# Mutating a minibinder against a Saliceae exonuclease domain protein

The target is a 3'-5' exonuclease domain-containing protein from Saliceae.

Target sequence, possibly a single domain: MKSFSLRSICLGGNDLEGVEIFDVQCDNMRCAATVTSNAARLMDLIGSLCRLVTNPDSGTRLRVSMDMIRDKPVDDDAKVDPPVTLQFCYEHFCIIYHVNAPDNFPTSSLENFLNHDCIDFFGFEMKPKVEHLRRAYNLVVKNWFDIPSEARLSNPARFGDKVDLSLQEMVSMEFSREYSKATDLLQSKWRSSKLSTDQVIYAALDCYFAYKFAVRVSICPRSD

Starting binder sequence: DLKKAYYRQLGIPETMEVIAKLSKKIGELEIKYNNDYDEFKDPFEEFFDLAEIYLEALKEKAKK

Computed backbone of the complex, before any changes:
Amino acid sequence: MKSFSLRSICLGGNDLEGVEIFDVQCDNMRCAATVTSNAARLMDLIGSLCRLVTNPDSGTRLRVSMDMIRDKPVDDDAKVDPPVTLQFCYEHFCIIYHVNAPDNFPTSSLENFLNHDCIDFFGFEMKPKVEHLRRAYNLVVKNWFDIPSEARLSNPARFGDKVDLSLQEMVSMEFSREYSKATDLLQSKWRSSKLSTDQVIYAALDCYFAYKFAVRVSICPRSD
Amino acid sequence: DLKKAYYRQLGIPETMEVIAKLSKKIGELEIKYNNDYDEFKDPFEEFFDLAEIYLEALKEKAKK
């Protein structure tokens, strides 16, 4: 099974505002990844998404994928370190918040976004992620969906007996490509002043693929 | 070109809103053309042009 052809080009940035934008390409798939460690810039970015669903006529809902990366393996102890990145993706617009210091978690910027009535958050391993956000930061994700669970409900013929529905497994099934991160990338230093190009590629693609799967599993939508 | 000049007149929040709306449009075209990107590559070019304009606006803000 072939791997993807991956590349990323930094389009530029502003060090004082703590923002960089990357053109991320994965075979013929493409997204813009905006990387920031500045909570005010995060609020601008997620605010643009929120405005897509504030139309007075809306019964409209927004699908957003979310993910997080940690610098250590998850322990079953409640002392798990905070995430080093938070990712949100809508279509081809990917937001990567870089938690480049433990006290830079953007709690107040996220509050209304995560608790938004009209935004549905999709991802992998969502229950522990949502519980972590609640316990560690008092953040409530109002509407969330676990992609493997939704895939088994919406397409039981294809997924109903699949025990292992990781992101990597679903990518393999959908694209006939191996999507794996090198161990040294997973163990790399994520709290440096900036993310490397390889870190940006994989943080963006994790969430971009989750978005594509969120769309596919939504064919059998839930009412609330 | 005239379209880029227009986008440069927008404020920072308005530019990000146009980027988000354009991303929605690209997603709709992907479905319509079954991921044949040659049919809609101009929206991707425009999308990244807007991203560069946003970065220019941030640089101008930082000089103040």

Every structure and binding outcome here is a computed prediction, not a measurement.

## 1. F44->E

In the starting binder, our first reference, F44 on helix 3 rests against target R30 and H92. Is predicted binding increased, decreased or unchanged by F44->E?

Result: Decreased, and the reference stays. The candidate has no reliable modelled position on the target. Glutamate could in principle pair with arginine, but that apparently cannot replace the packing of an aromatic ring.

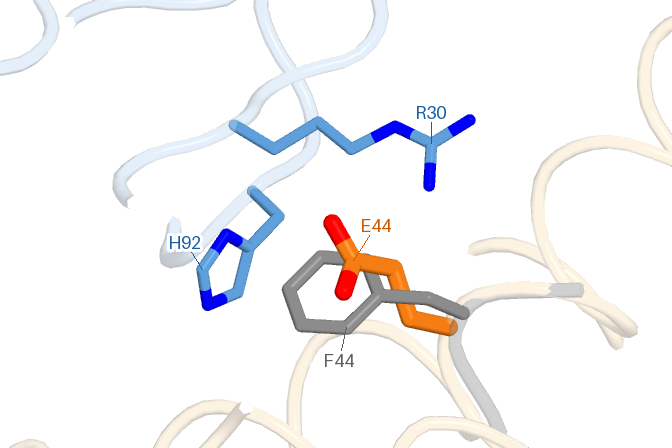
F44->E beside target R30 and H92, with the old side chain gray, the new one orange and target residues blue. Each close-up shows one of several predicted models, with close polar atoms joined by dashes; the text goes by what most predictions agree on, which may be fewer bonds.

## 2. I26->N

Binder I26, on helix 2, also leans on target H92. With I26->N, is binding tightened or loosened?

Result: Loosened, by the look of the prediction, so I26 stays. The binder's placement becomes uncertain. Polar asparagine probably covers the histidine ring less well than hydrophobic isoleucine.

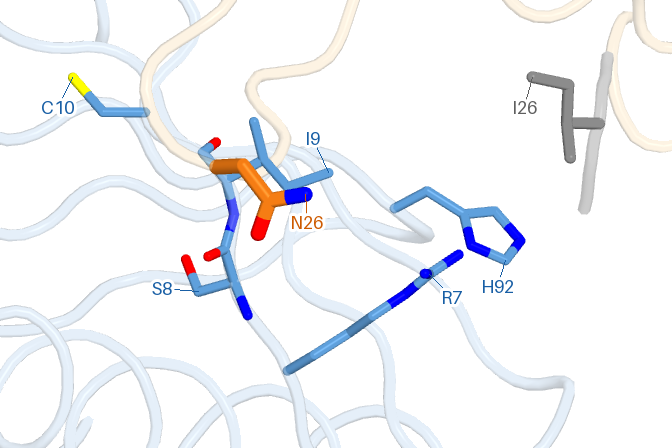
I26->N laid onto the reference pose, with target R7, S8, I9, C10 and H92.

## 3. M16->A and Y37->E

Binder M16 on helix 2 touches target L45 and F93, while binder Y37 on helix 3 meets target N28. Should M16->A with Y37->E be considered a gain-of-binding variant?

Result: No, predicted binding is about neutral, and neither mutation is kept. Both large side chains may be dispensable, though the lack of a trustworthy pose makes that tentative.

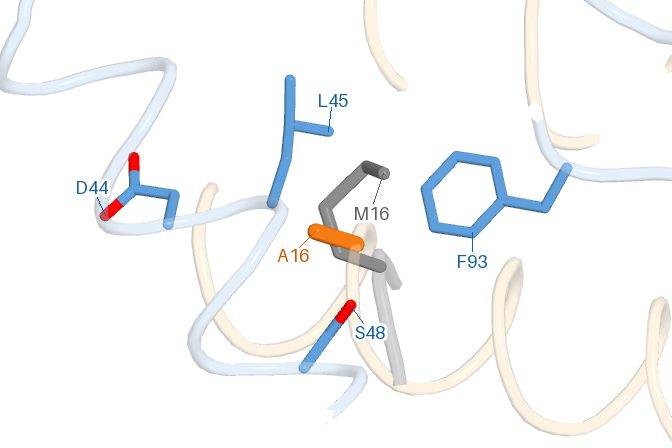
M16->A with target D44, L45, S48 and F93.

## 4. F47->D

Binder F47, on helix 3, lies against the target's strand residues A32 and F93. What is the call on F47->D: keep, cut or indifferent?

Result: Cut; predicted binding worsens. No dependable pose emerges, but putting a charge against these nonpolar side chains likely costs both packing and the aspartate's contact with water.

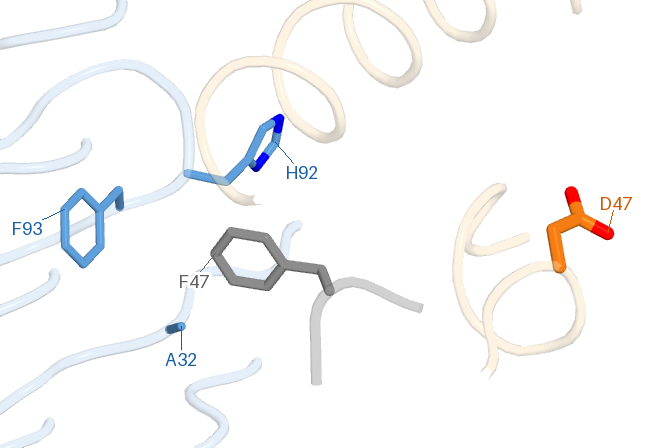
F47->D laid onto the reference pose, with target A32, H92 and F93.

## 5. F48->M

Binder F48, on helix 3, spans the target's strand residues L11, D23, R30, C31 and A32. If F48->M is introduced, is binding predicted to drop?

Result: No, it is predicted to stay about level, and F48 remains. Methionine still reaches target L11, D23 and A32, and binder L55 picks up target L11. A flexible hydrophobic side chain seems to preserve enough of the packing.

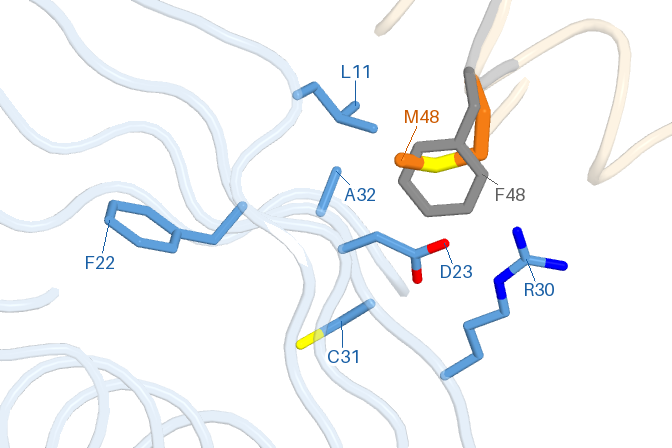
F48->M with target L11, F22, D23, R30, C31 and A32.

## 6. S23->K

Binder S23, on helix 2, hydrogen-bonds to the target backbone at Y90, H92 and F93. Where does S23->K land relative to the reference?

Result: Below it in predicted binding, so serine stays. The candidate cannot be placed with confidence. Lysine is probably too long for a spot where a small hydroxyl sits close to the backbone.

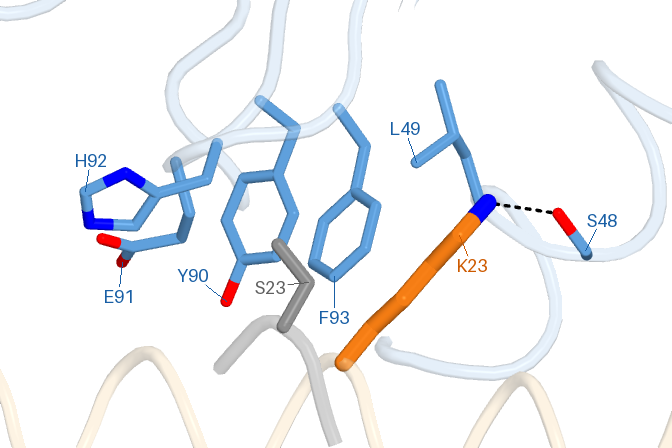
S23->K with target S48, L49 and Y90 through F93.

## 7. E17->D

Binder E17, on helix 2, forms a salt bridge with R51 on a target helix. Does E17->D leave predicted binding increased, decreased or unchanged?

Result: Increased, and this candidate becomes the reference. D17 keeps the salt bridge and also nestles against target R51, suggesting that the shorter acid fits more snugly. The gain comes despite binder S23 losing its bond to the target F93 backbone and binder L58 its packing against target N14.

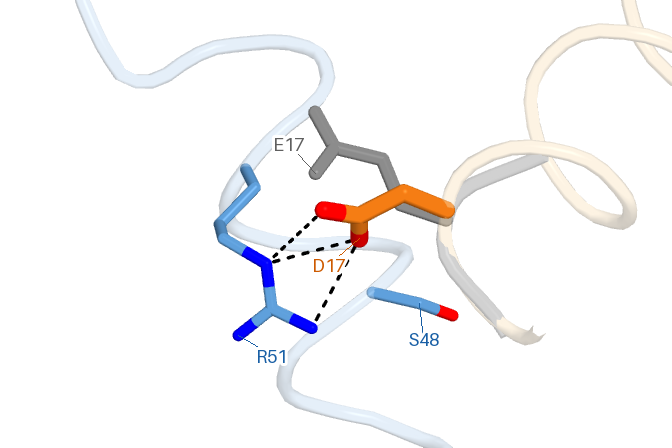
E17->D with target S48 and R51.

## 8. I31->V

Binder I31, on helix 2, makes no lasting contact with the target. Does I31->V tighten or loosen binding?

Result: Seemingly neither, as modelled, and it is not kept. Valine has no stable partner either, although binder L58 regains its packing against target N14. Trimming a side chain outside the contact surface appears to matter little.

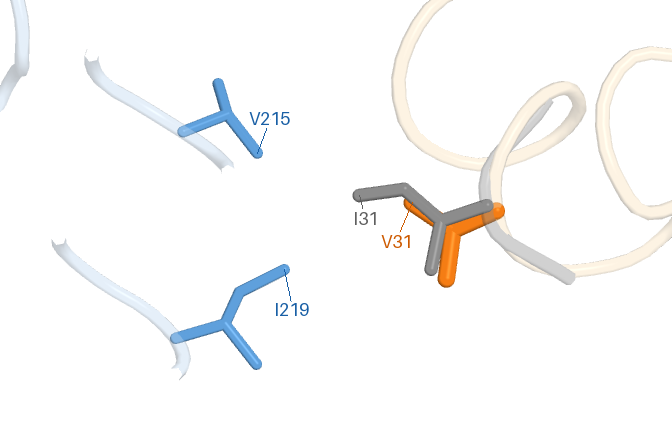
I31->V with target V215 and I219.

## 9. F47->Y and L58->Y

On binder helix 3, F47 now touches target A32, H92 and F93. Binder L58 contacts target E17, V19 and R41 and makes a backbone hydrogen bond to target N14. Does F47->Y with L58->Y count as a gain-of-binding variant?

Result: No, it is predicted to lose binding heavily, and both are dropped. The pose is unreliable. Either tyrosine could crowd its site or bury a hydroxyl, and this pair alone cannot separate their effects.

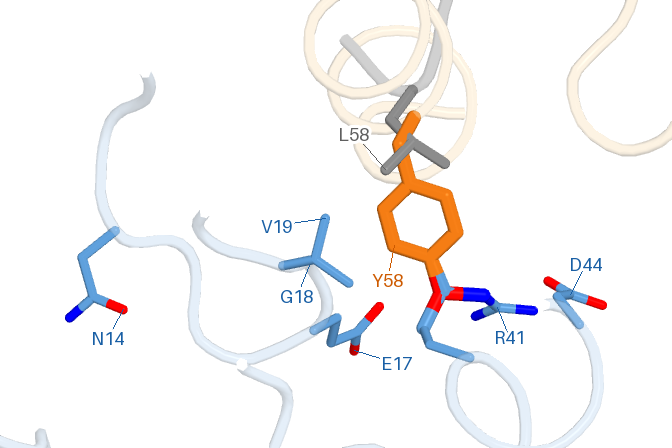
L58->Y with target N14, E17, G18, V19, R41 and D44.

## 10. I31->V and F47->N

Binder I31 has no regular target partner, whereas binder F47 sits against target A32, H92 and F93. Keep, cut or indifferent on I31->V with F47->N?

Result: Cut; predicted binding worsens greatly, with no convincing pose. Since I31->V alone is neutral, F47->N is the likely cause. Both aspartate and uncharged asparagine fare poorly here, which points to lost hydrophobic bulk and not just charge.

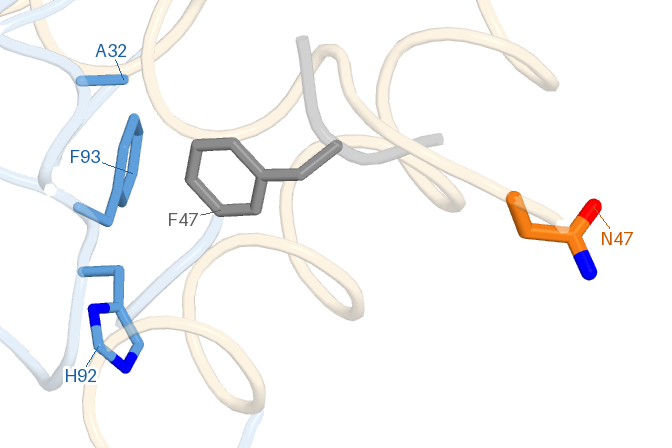
F47->N laid onto the reference pose, with target A32, H92 and F93.

## 11. L58->Y

Binder L58, late in helix 3, meets target E17, V19 and R41, with a backbone hydrogen bond to target N14. Assuming L58->Y is introduced alone, is binding predicted to drop?

Result: Yes, it is predicted to drop sharply, so leucine stays. No firm pose emerges, but the longer, rigid ring may not fit here. This mutation could account for candidate 9 by itself, leaving the effect of F47->Y unknown.

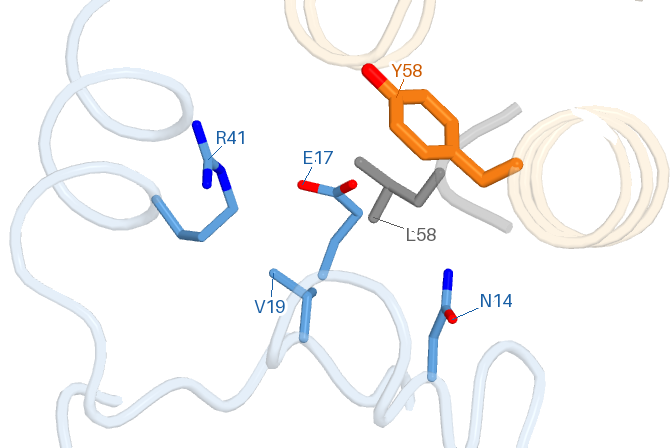
L58->Y with target N14, E17, V19 and R41.

## 12. N35->Q

Binder N35, in the loop between helices 2 and 3, only grazes target K212. Where does N35->Q land against the reference?

Result: On par in predicted binding, and it is not adopted. Glutamine finds no consistent partner, while binder D36 gains a hydrogen bond to target N28. Position 35 seems to contribute little with either amide.

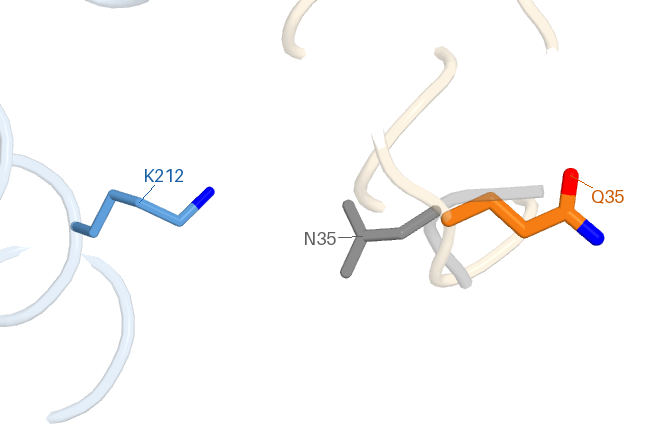
N35->Q with target K212.

## 13. A20->K and E30->D

On binder helix 2, A20 faces target S48 and L52. Binder E30 touches and hydrogen-bonds to target H92, near the like charge of target E91. With A20->K and E30->D, is predicted binding increased, decreased or unchanged?

Result: Greatly decreased, and neither is kept. The binder's position is unresolved. Lysine may force a charge against the target helix, or aspartate may fall short of the histidine; neither can be singled out.

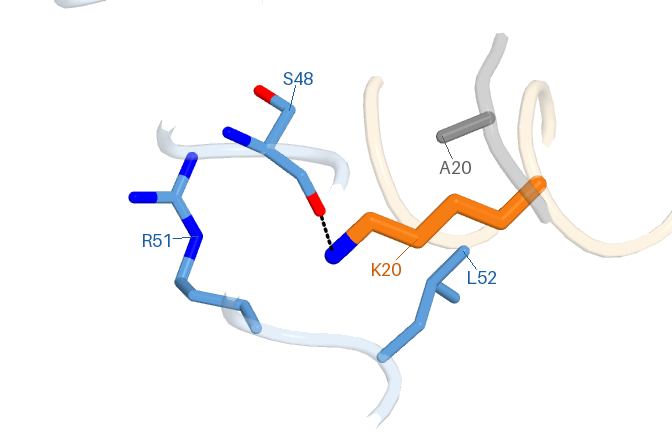
A20->K with target S48, R51 and L52.

## 14. E39->K

Binder E39, early in helix 3, has no persistent target contact. With E39->K, is binding tightened or loosened?

Result: Tightened considerably, according to the prediction, making this the new reference. K39 has no stable target partner either. Elsewhere, binder I12 and Y54 gain contact with target D44, and binder S23 recovers its bond to the target F93 backbone.

Direct contacts do not explain the gain. One possibility is that lysine steadies the helix by easing repulsion in an acidic stretch containing binder D36, D38 and D42.

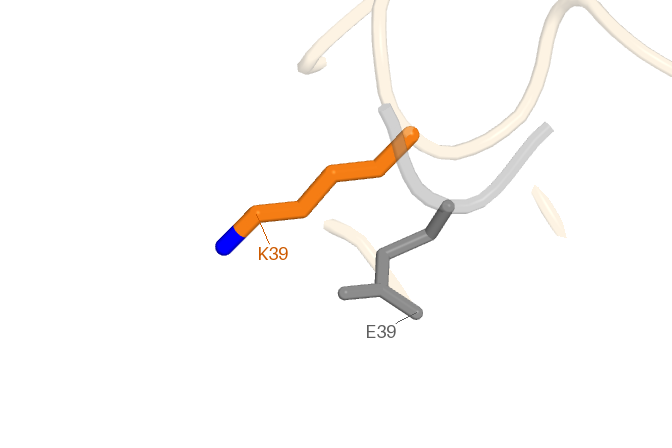
E39->K, with no target residue close enough to draw.

## 15. E30->Q

In this reference, binder E30 hydrogen-bonds to target H92 and forms a salt bridge with target K212, while lying near acidic target E91. Should E30->Q be considered a gain-of-binding variant?

Result: No, it loses much predicted binding, and E30 stays. Glutamine keeps the hydrogen bond but not the salt bridge, suggesting that attraction to K212 outweighs repulsion from E91. Binder Y37 and Y54 also lose their packing against target N28 and D44, respectively, though binder L58 gains a backbone hydrogen bond to target N14.

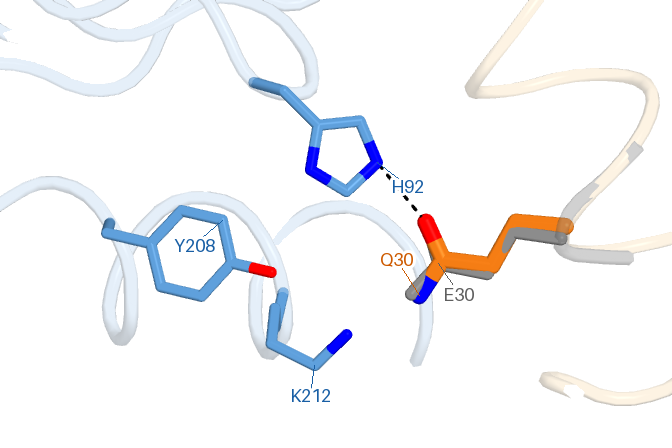
E30->Q with target H92, Y208 and K212.

## 16. K59->Y

Binder K59, near the end of helix 3, just brushes target N14. What is the call on K59->Y: keep, cut or indifferent?

Result: Cut; predicted binding worsens greatly. Tyrosine likewise only skims N14, so the local contact offers no explanation. Some contacts form elsewhere, including binder A62 with target L16. The losses may matter more: binder I12 leaves target D44, and binder S23 and Y37 lose hydrogen bonds to the target's F93 backbone and R30, respectively.

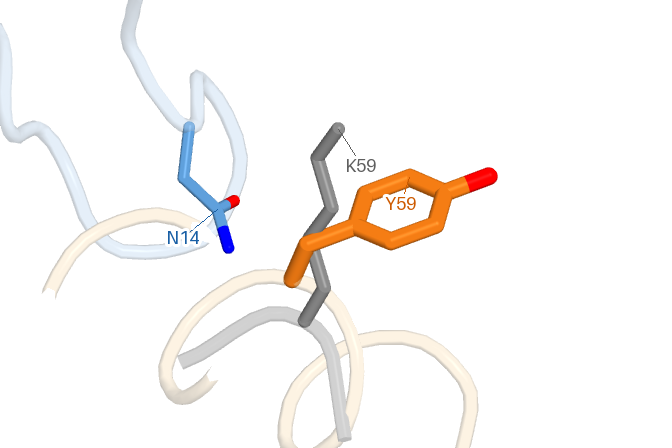
K59->Y with target N14.

## 17. A20->L and F40->L

Binder A20 on helix 2 touches target S48 and L52, while binder F40 on helix 3 has no sustained target contact. If A20->L and F40->L are introduced, is binding predicted to drop?

Result: No, it is predicted to rise, and both are kept. L20 retains alanine's partners and also reaches target L49, Y90 and F93, while L40 still lacks a steady partner. Binder S23 adds hydrogen bonding to target H92, binder M16 shifts from target D44 and L45 to S48, and binder I12 leaves target D44.

Leucine plausibly fills a largely hydrophobic hollow that would suit the lysine of candidate 13 poorly. Neither mutation is tested alone, however, so the credit belongs to the pair.

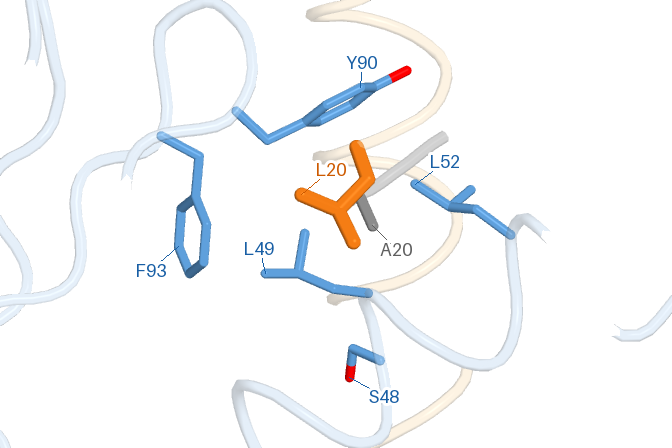
A20->L with target S48, L49, L52, Y90 and F93.

## Which design ranks highest?

Candidate 17 carries E17->D, A20->L, E39->K and F40->L. Its modelled interface is confident, and its predicted binding is far better than that of the start.

Final sequence: DLKKAYYRQLGIPETMDVILKLSKKIGELEIKYNNDYDKLKDPFEEFFDLAEIYLEALKEKAKK

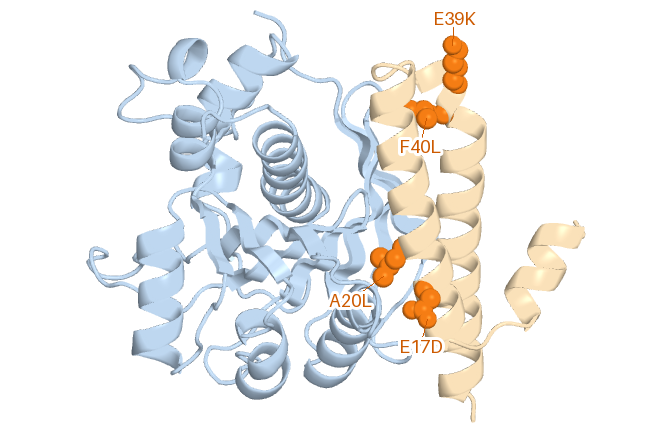
The final complex, with the target pale blue, the binder pale orange and side chains that differ from the start as orange spheres.

## What does this target want from a binder?

On binder helix 2, the predictions favor a short acid at 17 for target R51, a small hydrogen-bonding serine at 23 and a hydrophobic side chain at 26, both beside target H92, and glutamate at 30 to reach target H92 and K212. Leucine at 20 is favored in combination with leucine at 40.

On helix 3, they favor hydrophobic packing, largely across the target's strands: phenylalanine at 44 and 47, phenylalanine or methionine at 48, and leucine at 58. Lysine is strongly preferred to glutamate at 39, apparently for indirect reasons.

The predictions argue against acidic or small polar replacements for the packing residues at binder positions 26, 44 and 47, lysine at 23, removing the charge at 30, pairing lysine at 20 with aspartate at 30, and tyrosine at 58 or 59.